Engineer: An aspartate sits among aromatic and aliphatic side chains on a helix of our target, bacterial shikimate kinase.

The target sequence is: MKKTIIISPGCGKTTLSKKYKKLIDIDSLLTKNEKIFLKKHFINGNFEKHLEKEYNILKNKIKNLNDELILLTNHPIQAEKYQLKIIGNYKLSRDNLEKILNDRKKGNDFFHNDITLITWYLNKDSIIFNSFSDLDKIIQKYI

The starting nanobody is: DVQLQASGGGSVQAGGSLRLSCVASQNLSDDDPMGWYRQVPGSQRERVALIFRDRIRYAGSVEGRFTISRDNAKNSIYLQMNNLKPEDSAVYYCRAGFYKVYWGQGTQVTVSS

The two are predicted to dock like this:
Amino acid sequence: MKKTIIISPGCGKTTLSKKYKKLIDIDSLLTKNEKIFLKKHFINGNFEKHLEKEYNILKNKIKNLNDELILLTNHPIQAEKYQLKIIGNYKLSRDNLEKILNDRKKGNDFFHNDITLITWYLNKDSIIFNSFSDLDKIIQKYI
Amino acid sequence: DVQLQASGGGSVQAGGSLRLSCVASQNLSDDDPMGWYRQVPGSQRERVALIFRDRIRYAGSVEGRFTISRDNAKNSIYLQMNNLKPEDSAVYYCRAGFYKVYWGQGTQVTVSS
Repeated sequence: MKKTIIISPGCGKTTLSKKYKKLIDIDSLLTKNEKIFLKKHFINGNFEKHLEKEYNILKNKIKNLNDELILLTNHPIQAEKYQLKIIGNYKLSRDNLEKILNDRKKGNDFFHNDITLITWYLNKDSIIFNSFSDLDKIIQKYI
Repeated sequence: DVQLQASGGGSVQAGGSLRLSCVASQNLSDDDPMGWYRQVPGSQRERVALIFRDRIRYAGSVEGRFTISRDNAKNSIYLQMNNLKPEDSAVYYCRAGFYKVYWGQGTQVTVSS
């Protein structure tokens, strides 16, 4: 069974996956064109449809990963969809998340920030961290 | 599964008001996003209003005229629609949930000039 650590969006999963070869960011498995395709349903508030279409794209890519790798996922529902063993669950503190969302520039879909917050609240069984440095120290326990 | 029952539609003259109600079959919390969508024949459903915790969002075409509210004790949301225009005529659907999405059956709003 493939393992996952849940880390809520906007918190440095890409940076961790570049730093530690044992880690794979689930979003890195999507091509640029696949991200564009999925964003349409995200913007329209069709998150259920977004997750179904993501699953159809990624299910075989994830199945074919080396079992020694740890997949970094965004939310427990995503981890459950791919039947991953959850070995950790972390999210950035609300105040620091709000700072990141407020720093996003004009021209972004405003509804996207609401989806990030909804996902944050729905992840209730998580351990809070306050910075990327804190997260990096936490992640080293799994390496 | 959550079942949603929408009501309060009807016919009004332009400039009039209607209040839509949506009752959920289960207790819903502030963490359960809810909203109103509308559809005219031949078009996709479009988002009218969203409520999630302390956040409320409206489509630009209804902002300042429509007000969404939530009563968790009654498992209900409401849409107060003021200064109605003919272009607001549509079937209005309430929606609940995020990962799994539940829809009401819809209620017709008709605004005559």

Analyst: None of these binders has been made or assayed, so structures and outcomes alike are computed. Numbering runs sequentially along each chain, without an antibody scheme. Swapped residues are always the binder's, and the partners they touch are the target's.

Engineer: Take lysine in place of Arg55, proline in place of Arg95 and histidine in place of Tyr99. In CDR2, Arg55 forms salt bridges with Glu98 and Asp114; in CDR3, Arg95 hydrogen-bonds to Gly45's backbone and Tyr99 rests against Ile77. Is this variant predicted to hold the target more tightly?

Analyst: Seemingly not; its predicted grip loosens greatly. No dependable bound structure emerges, so contacts cannot explain why.

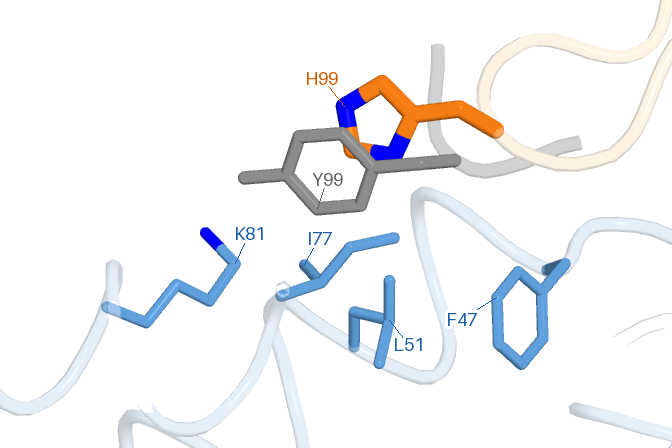
Histidine in place of Tyr99 near target Phe47 and Ile77, with the old side chain gray, the new orange and target residues blue. These views use one predicted model apiece and draw its polar contacts as dashes; the description keeps to bonds found in a majority of the models.

Engineer: Is the target predicted to be bound less tightly with asparagine in place of Arg55, lysine in place of Arg57 and methionine in place of Phe98? Both arginines pair with Asp114, while Phe98 nestles among Phe47, Ile115, Ile118 and Leu122.

Analyst: Yes, far less tightly than by the start, the prediction says. The binder's placement is uncertain, and no single swap can be blamed.

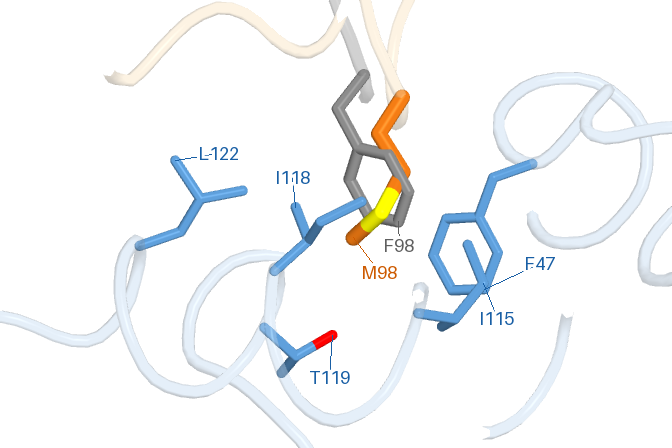
Methionine in place of Phe98, beside target Phe47, Ile115 and Ile118.

Engineer: How would you describe the impact of tryptophan in place of Phe52, valine in place of Arg53 and leucine in place of Arg55? Together these CDR2 residues cover Leu117, Ile118 and Tyr121.

Analyst: Negative, most likely. Losing Arg55's salt bridges may contribute, but the modelled complex is too uncertain to tell.

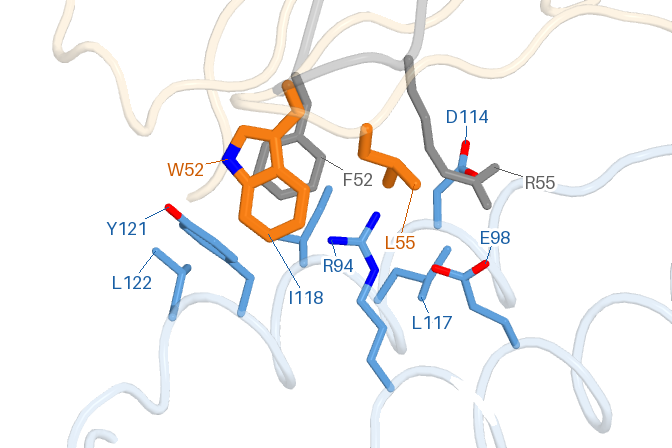
Tryptophan in place of Phe52 and leucine in place of Arg55, near target Asp114 and Leu117.

Engineer: Consider asparagine in place of Asp32, tyrosine in place of Leu50 and phenylalanine in place of Tyr99. Only Tyr99 has a lasting partner, Ile77. Does this raise, lower or preserve computed binding?

Analyst: It raises predicted binding, and this becomes the running best. Tyr50 lies against Phe111 and hydrogen-bonds to Asp114, Phe99 reaches Phe47, His75, Ile77 and Leu122, and Asn32 grazes Leu122. Plausibly tyrosine spans a gap leucine cannot, while a ring without a hydroxyl suits the greasy pocket.

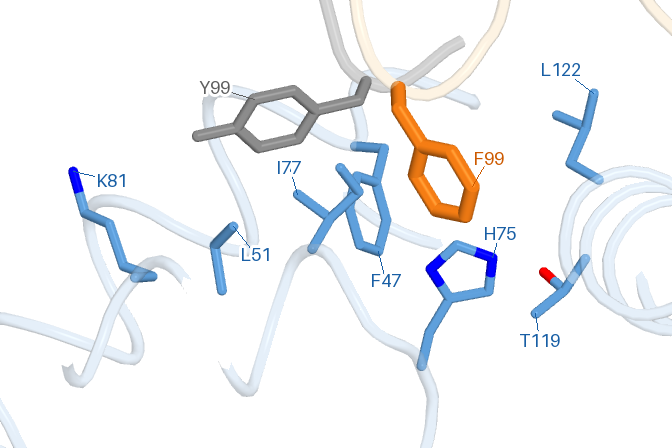
Phenylalanine in place of Tyr99, among target Phe47, His75, Ile77 and Leu122.

Engineer: From there, take aspartate in place of Tyr50 and leucine in place of Arg55, both partners of Asp114. Is this variant expected to hold on more tightly?

Analyst: Seemingly not; its modelled grip loosens. The binder shifts, Leu55 keeps only Leu117, and Asp50 puts a negative charge beside Asp114. Repulsion and lost salt bridges are both reasonable suspects.

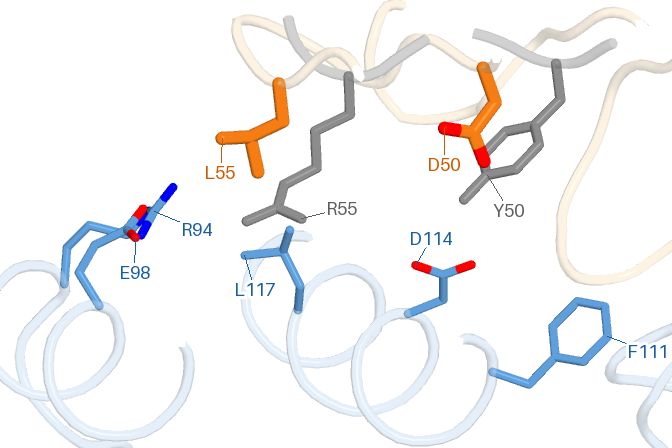
Aspartate in place of Tyr50 and leucine in place of Arg55, around target Asp114.

Engineer: In CDR1, the binder's Asp31 pairs with target Lys124, while binder Phe52 and Phe98 flank target Ile118. Will predicted binding be weaker with arginine in place of Asp31, tryptophan in place of Phe52 and leucine in place of Phe98?

Analyst: Yes, weaker, as computed. Arg31 bonds to Tyr121's backbone but faces the like-charged Lys124, and Leu98 loses Leu122. Either could hurt; Trp52 keeps the same partners.

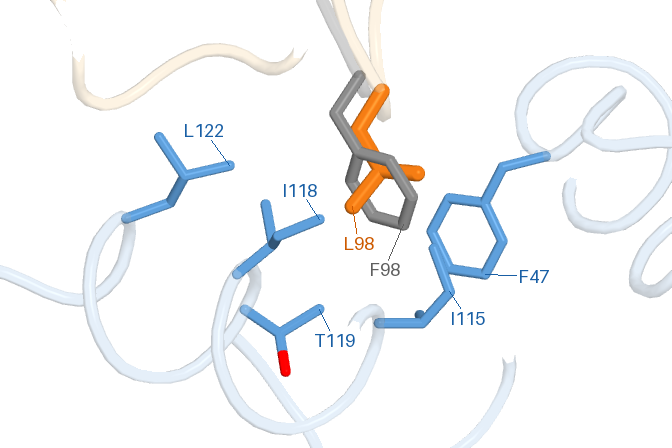
Leucine in place of Phe98, near target Phe47, Ile118 and Leu122.

Engineer: What is the impact of leucine in place of Asn32, asparagine in place of Tyr50 and leucine in place of Arg53? Asn32 brushes Leu122, Tyr50 meets Phe111 and Asp114, and Arg53 leans on Tyr121.

Analyst: Negative, most likely. In the model, Leu32 and Asn50 have no lasting partners and Leu53 only skims Arg94. Asparagine is probably too short to stand in for tyrosine.

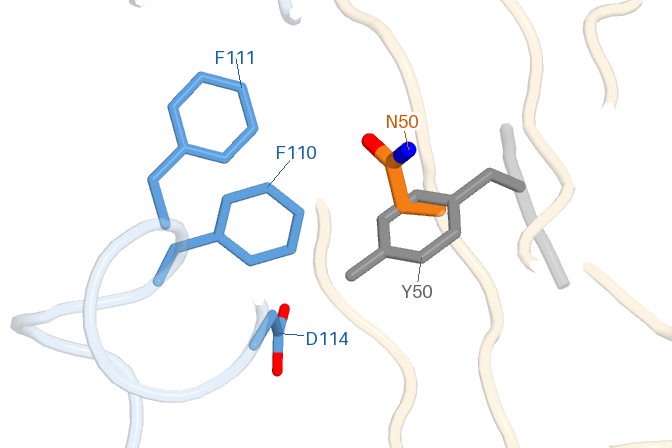
Asparagine in place of Tyr50, near target Phe111 and Asp114.

Engineer: Take phenylalanine in place of Arg53, isoleucine in place of Phe99 and lysine in place of Val101. The old residues touch Tyr121, the Ile77 pocket and, faintly, Glu48, respectively. Is modelled binding raised, lowered or preserved?

Analyst: Lowered sharply, by prediction. Isoleucine may fill the pocket poorly, but without a reliable arrangement of the complex that remains a guess.

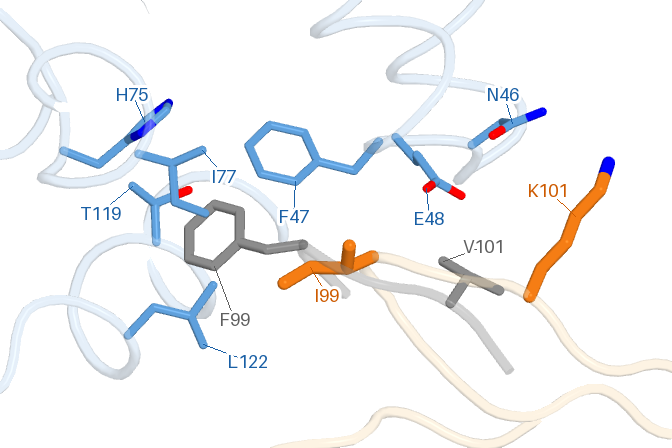
Isoleucine in place of Phe99 and lysine in place of Val101, near target Glu48 and Ile77.

Engineer: Now arginine in place of Lys100, which forms a salt bridge with Glu48, and threonine in place of Val101, which hardly reaches it. Is this variant predicted to grip more tightly?

Analyst: Seemingly yes, and that prediction makes it the running best. Arg100 only brushes Glu48, but Thr101 hydrogen-bonds to it, including through the backbone. Threonine is valine-sized with a hydroxyl, which may suit this polar edge, though neither swap appears alone.

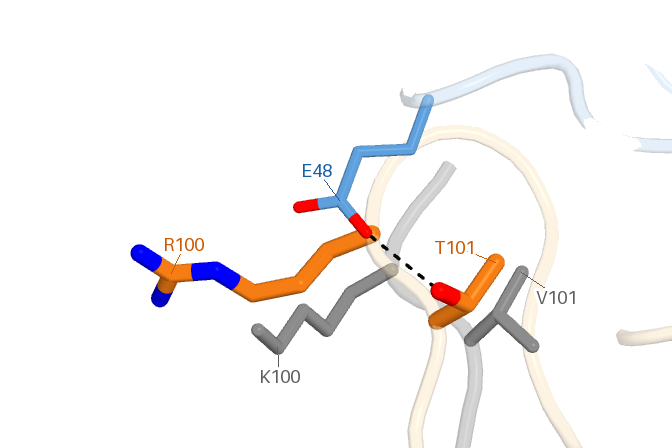
Arginine in place of Lys100 and threonine in place of Val101, beside target Glu48.

Engineer: Is the target expected to be bound less tightly with serine in place of both Asp31 and Pro33? Asp31 engages Tyr121 and Lys124, and Pro33 sits on Ile118.

Analyst: Yes, much less tightly in the model. Both serines make only glancing contact. Losing the salt bridge and proline's nonpolar surface apparently outweighs contacts gained elsewhere.

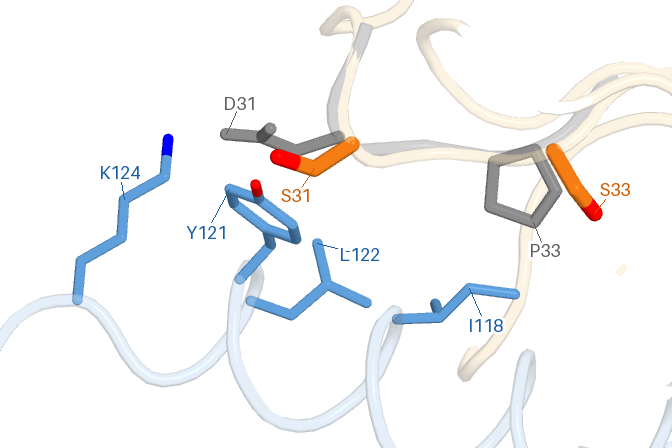
Serine in place of Asp31 and Pro33, near target Ile118 and Lys124.

Engineer: How would you describe the impact of phenylalanine in place of Asp30, tyrosine in place of Phe52 and glutamate in place of Arg53? Asp30 has no regular partner, Phe52 covers Leu117, Ile118 and Tyr121, and Arg53 now hydrogen-bonds to Tyr121.

Analyst: Negligible, most likely, so the running best stays. Tyr52 gains a modelled hydrogen bond to Asp114, Glu53 touches Tyr121 without bonding, and Phe30 stays unengaged. The binder's Arg55 trades target Asp114 for Glu98. Gains and losses may cancel.

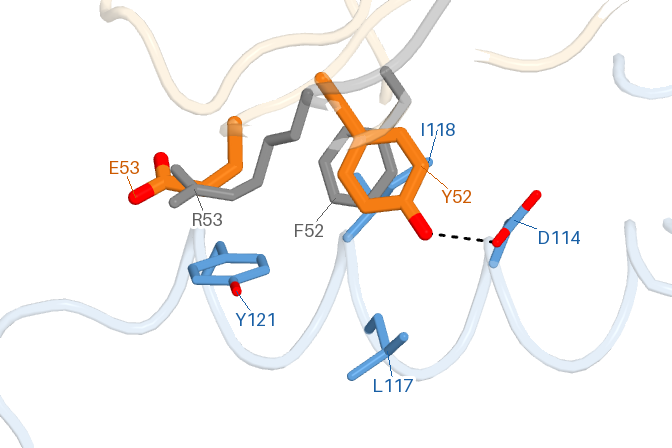
Tyrosine in place of Phe52 and glutamate in place of Arg53, near target Asp114 and Tyr121.

Engineer: Consider phenylalanine in place of Asn32, which grazes Leu122, and histidine in place of Phe99, which contacts Phe47, Leu51, His75, Ile77 and Leu122. Does that raise, lower or preserve predicted binding?

Analyst: It lowers expected binding greatly. His99 retains only Ile77, and Phe32 finds no partner. The smaller, more polar ring seems ill suited to this largely hydrophobic pocket.

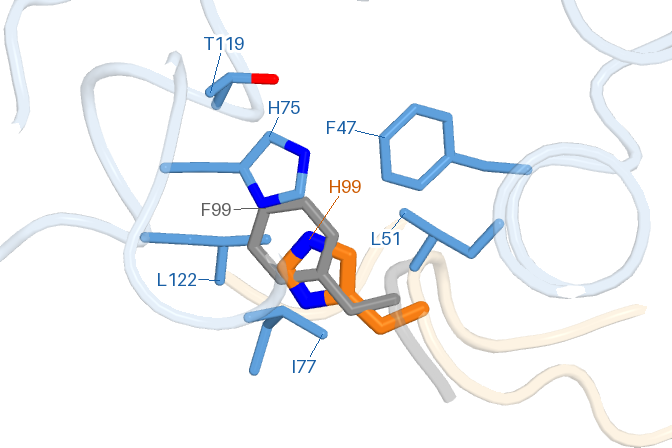
Histidine in place of Phe99, among target Phe47, Ile77 and Leu122.

Engineer: Take phenylalanine in place of Leu28, tyrosine in place of Phe52 and tyrosine in place of Arg95. Leu28 is unengaged, Phe52 lies along the Ile118 helix, and Arg95 bonds to Gly45's backbone. Does this variant, as modelled, hold on more tightly?

Analyst: Seemingly yes; it is predicted to, and becomes the running best. Tyr52 hydrogen-bonds to Asp114. Phe28 and Tyr95 make no lasting contact, but the binder's framework residues Tyr37 and Arg47 take over bonding to target Gly45. Since Tyr52 also appears in the variant that merely ties, the gain may depend on its companions.

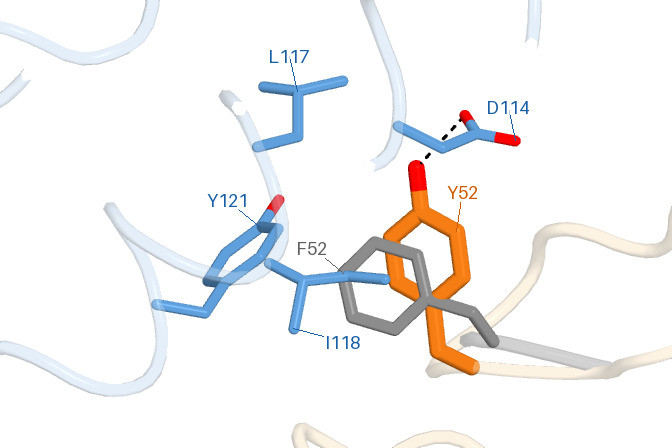
Tyrosine in place of Phe52, beside target Asp114, Leu117 and Ile118.

Engineer: Will computed binding be weaker with asparagine in place of Asp31 and alanine in place of Thr101? Asp31 pairs with Lys124, and Thr101 now bonds to Asn46 and, through the backbone, Glu48.

Analyst: Yes, far weaker, as modelled. Asn31 keeps Tyr121 but loses the salt bridge, Ala101 loses Asn46, and binder Tyr52 lets go of target Asp114. Every variant replacing Asp31 fares worse, suggesting its charge matters, although other swaps always come along.

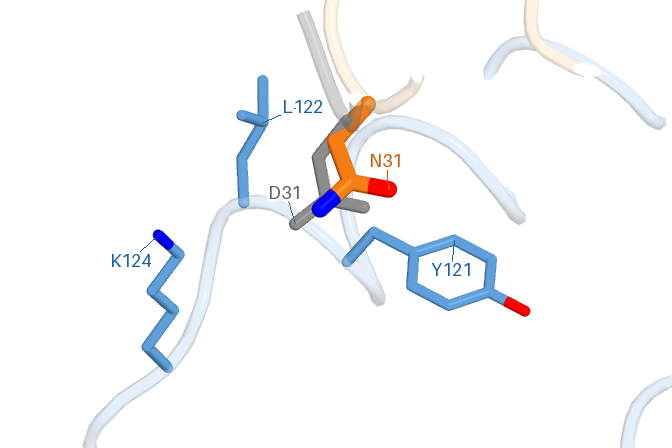
Asparagine in place of Asp31, near target Tyr121 and Lys124.

Engineer: What is the impact of isoleucine in place of Asn32, valine in place of Phe98 and lysine in place of Arg100? Asn32 skims Leu122, Phe98 occupies its hydrophobic patch, and Arg100 now forms a salt bridge with Glu48.

Analyst: Strongly negative, most likely. Val98 gains a modelled backbone bond with Glu48 but loses Ile115 and Leu122, presumably being too small to span the patch. Lys100 scarcely reaches Glu48, and Ile32 is unengaged.

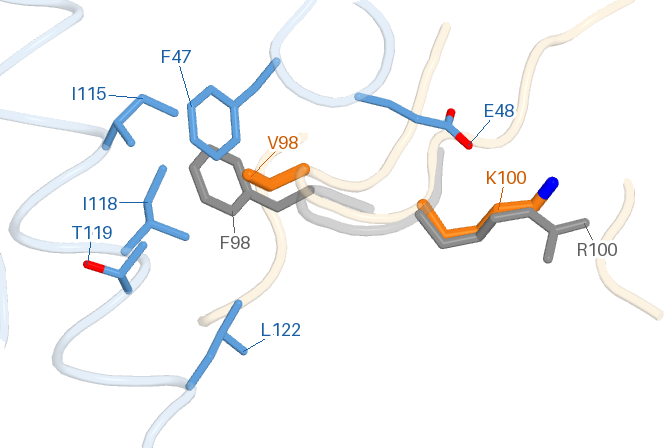
Valine in place of Phe98 and lysine in place of Arg100, near target Phe47, Glu48 and Ile118.

Engineer: Consider leucine in place of Tyr50, arginine in place of Phe99 and lysine in place of Arg100. Their present partners include Asp114, the Ile77 pocket and Glu48, respectively. Is expected binding raised, lowered or preserved?

Analyst: Lowered a great deal, by prediction. The binder shifts, Leu50 cannot hydrogen-bond to Asp114, and Lys100 only grazes Glu48. Arg99 finds a salt bridge with Glu80 but gives up most of the pocket, probably a poor trade.

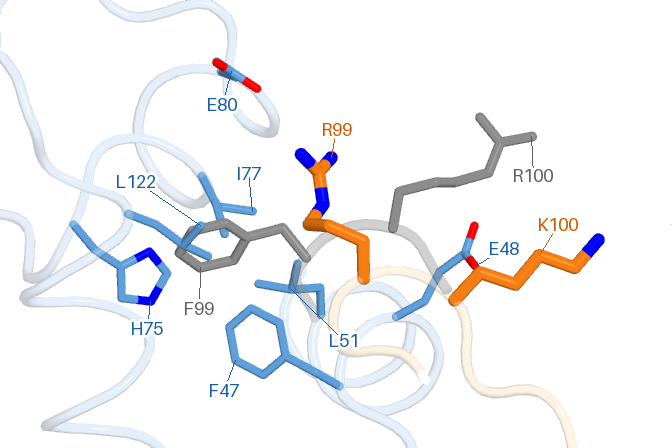
Arginine in place of Phe99 and lysine in place of Arg100, near target Glu48, Ile77 and Glu80.

Engineer: Take phenylalanine in place of Asn32, phenylalanine in place of Tyr50 and methionine in place of Tyr52. Asn32 brushes Leu122, and both tyrosines bond to Asp114. Is this variant expected to grip more tightly?

Analyst: Seemingly not; its computed grip loosens markedly. Phe32 still just brushes Leu122. Phe50 and Met52 both touch Ile118 but leave Asp114, which suggests nonpolar contact cannot replace hydroxyls donating to that carboxylate.

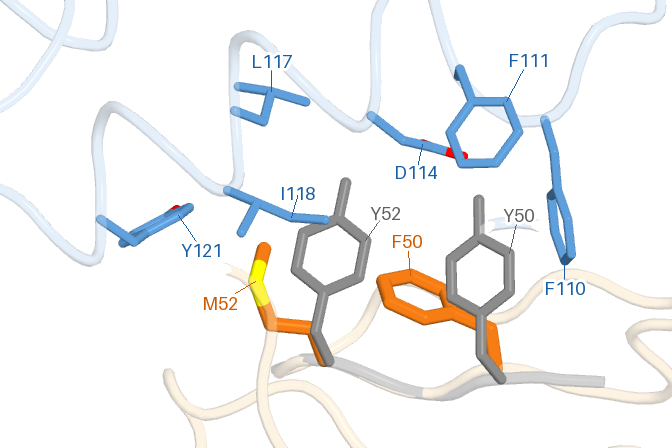
Phenylalanine in place of Tyr50 and methionine in place of Tyr52, near target Asp114 and Ile118.

Engineer: Is the target predicted to be bound less tightly with glutamate in place of Arg53, arginine in place of Phe99 and alanine in place of Thr101? Arg53 bonds to Tyr121, Phe99 fills the Ile77 pocket, and Thr101 bonds to Asn46 and Glu48.

Analyst: Yes, far less tightly, the prediction says. No trustworthy arrangement emerges to explain it, though a charge in the hydrophobic pocket is again a suspect.

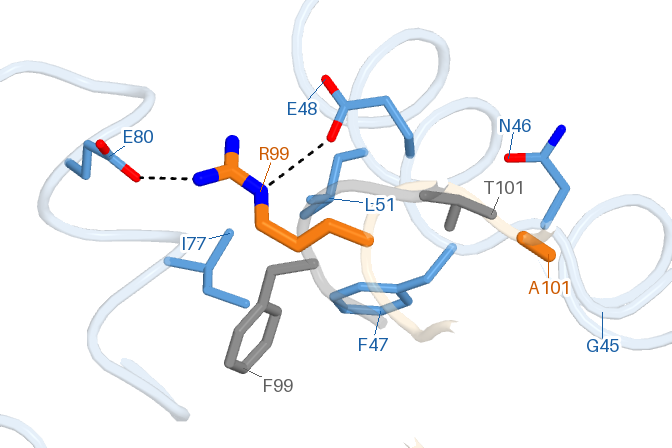
Arginine in place of Phe99 and alanine in place of Thr101, near target Asn46, Phe47 and Ile77.

Engineer: Which design is best overall?

Analyst: The one carrying Phe28, Asn32, Tyr50, Tyr52, Tyr95, Phe99, Arg100 and Thr101. It is predicted to bind far better than the start, with a confidently modelled interface.

Its sequence is: DVQLQASGGGSVQAGGSLRLSCVASQNFSDDNPMGWYRQVPGSQRERVAYIYRDRIRYAGSVEGRFTISRDNAKNSIYLQMNNLKPEDSAVYYCYAGFFRTYWGQGTQVTVSS

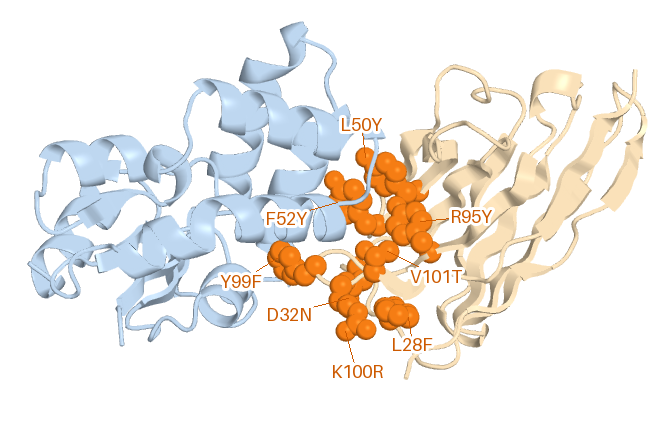
The whole final complex, with the target pale blue, the binder pale orange and side chains that differ from the start as orange spheres.

Engineer: What does this target want from a binder?

Analyst: The predictions favor phenylalanines at binder positions 98 and 99, covering the hydrophobic surface around target Phe47, Ile77, Ile118 and Leu122. They favor hydrogen-bond donors around target Asp114, supplied by binder Tyr50, Tyr52 and Arg57. At the edges they favor complementary charges, with binder Asp31, Arg55 and Arg100 facing target Lys124, Glu98 and Glu48, respectively. Binder Pro33 against target Ile118 and a small hydroxyl side chain at 101 near target Asn46 complete the fit.

They disfavor smaller or polar side chains at 98 and 99, an acid at 50, stripping the tyrosine hydroxyls at 50 and 52, and removing the charge at 31 or 55. Because the swaps come in groups, each of these preferences is an inference.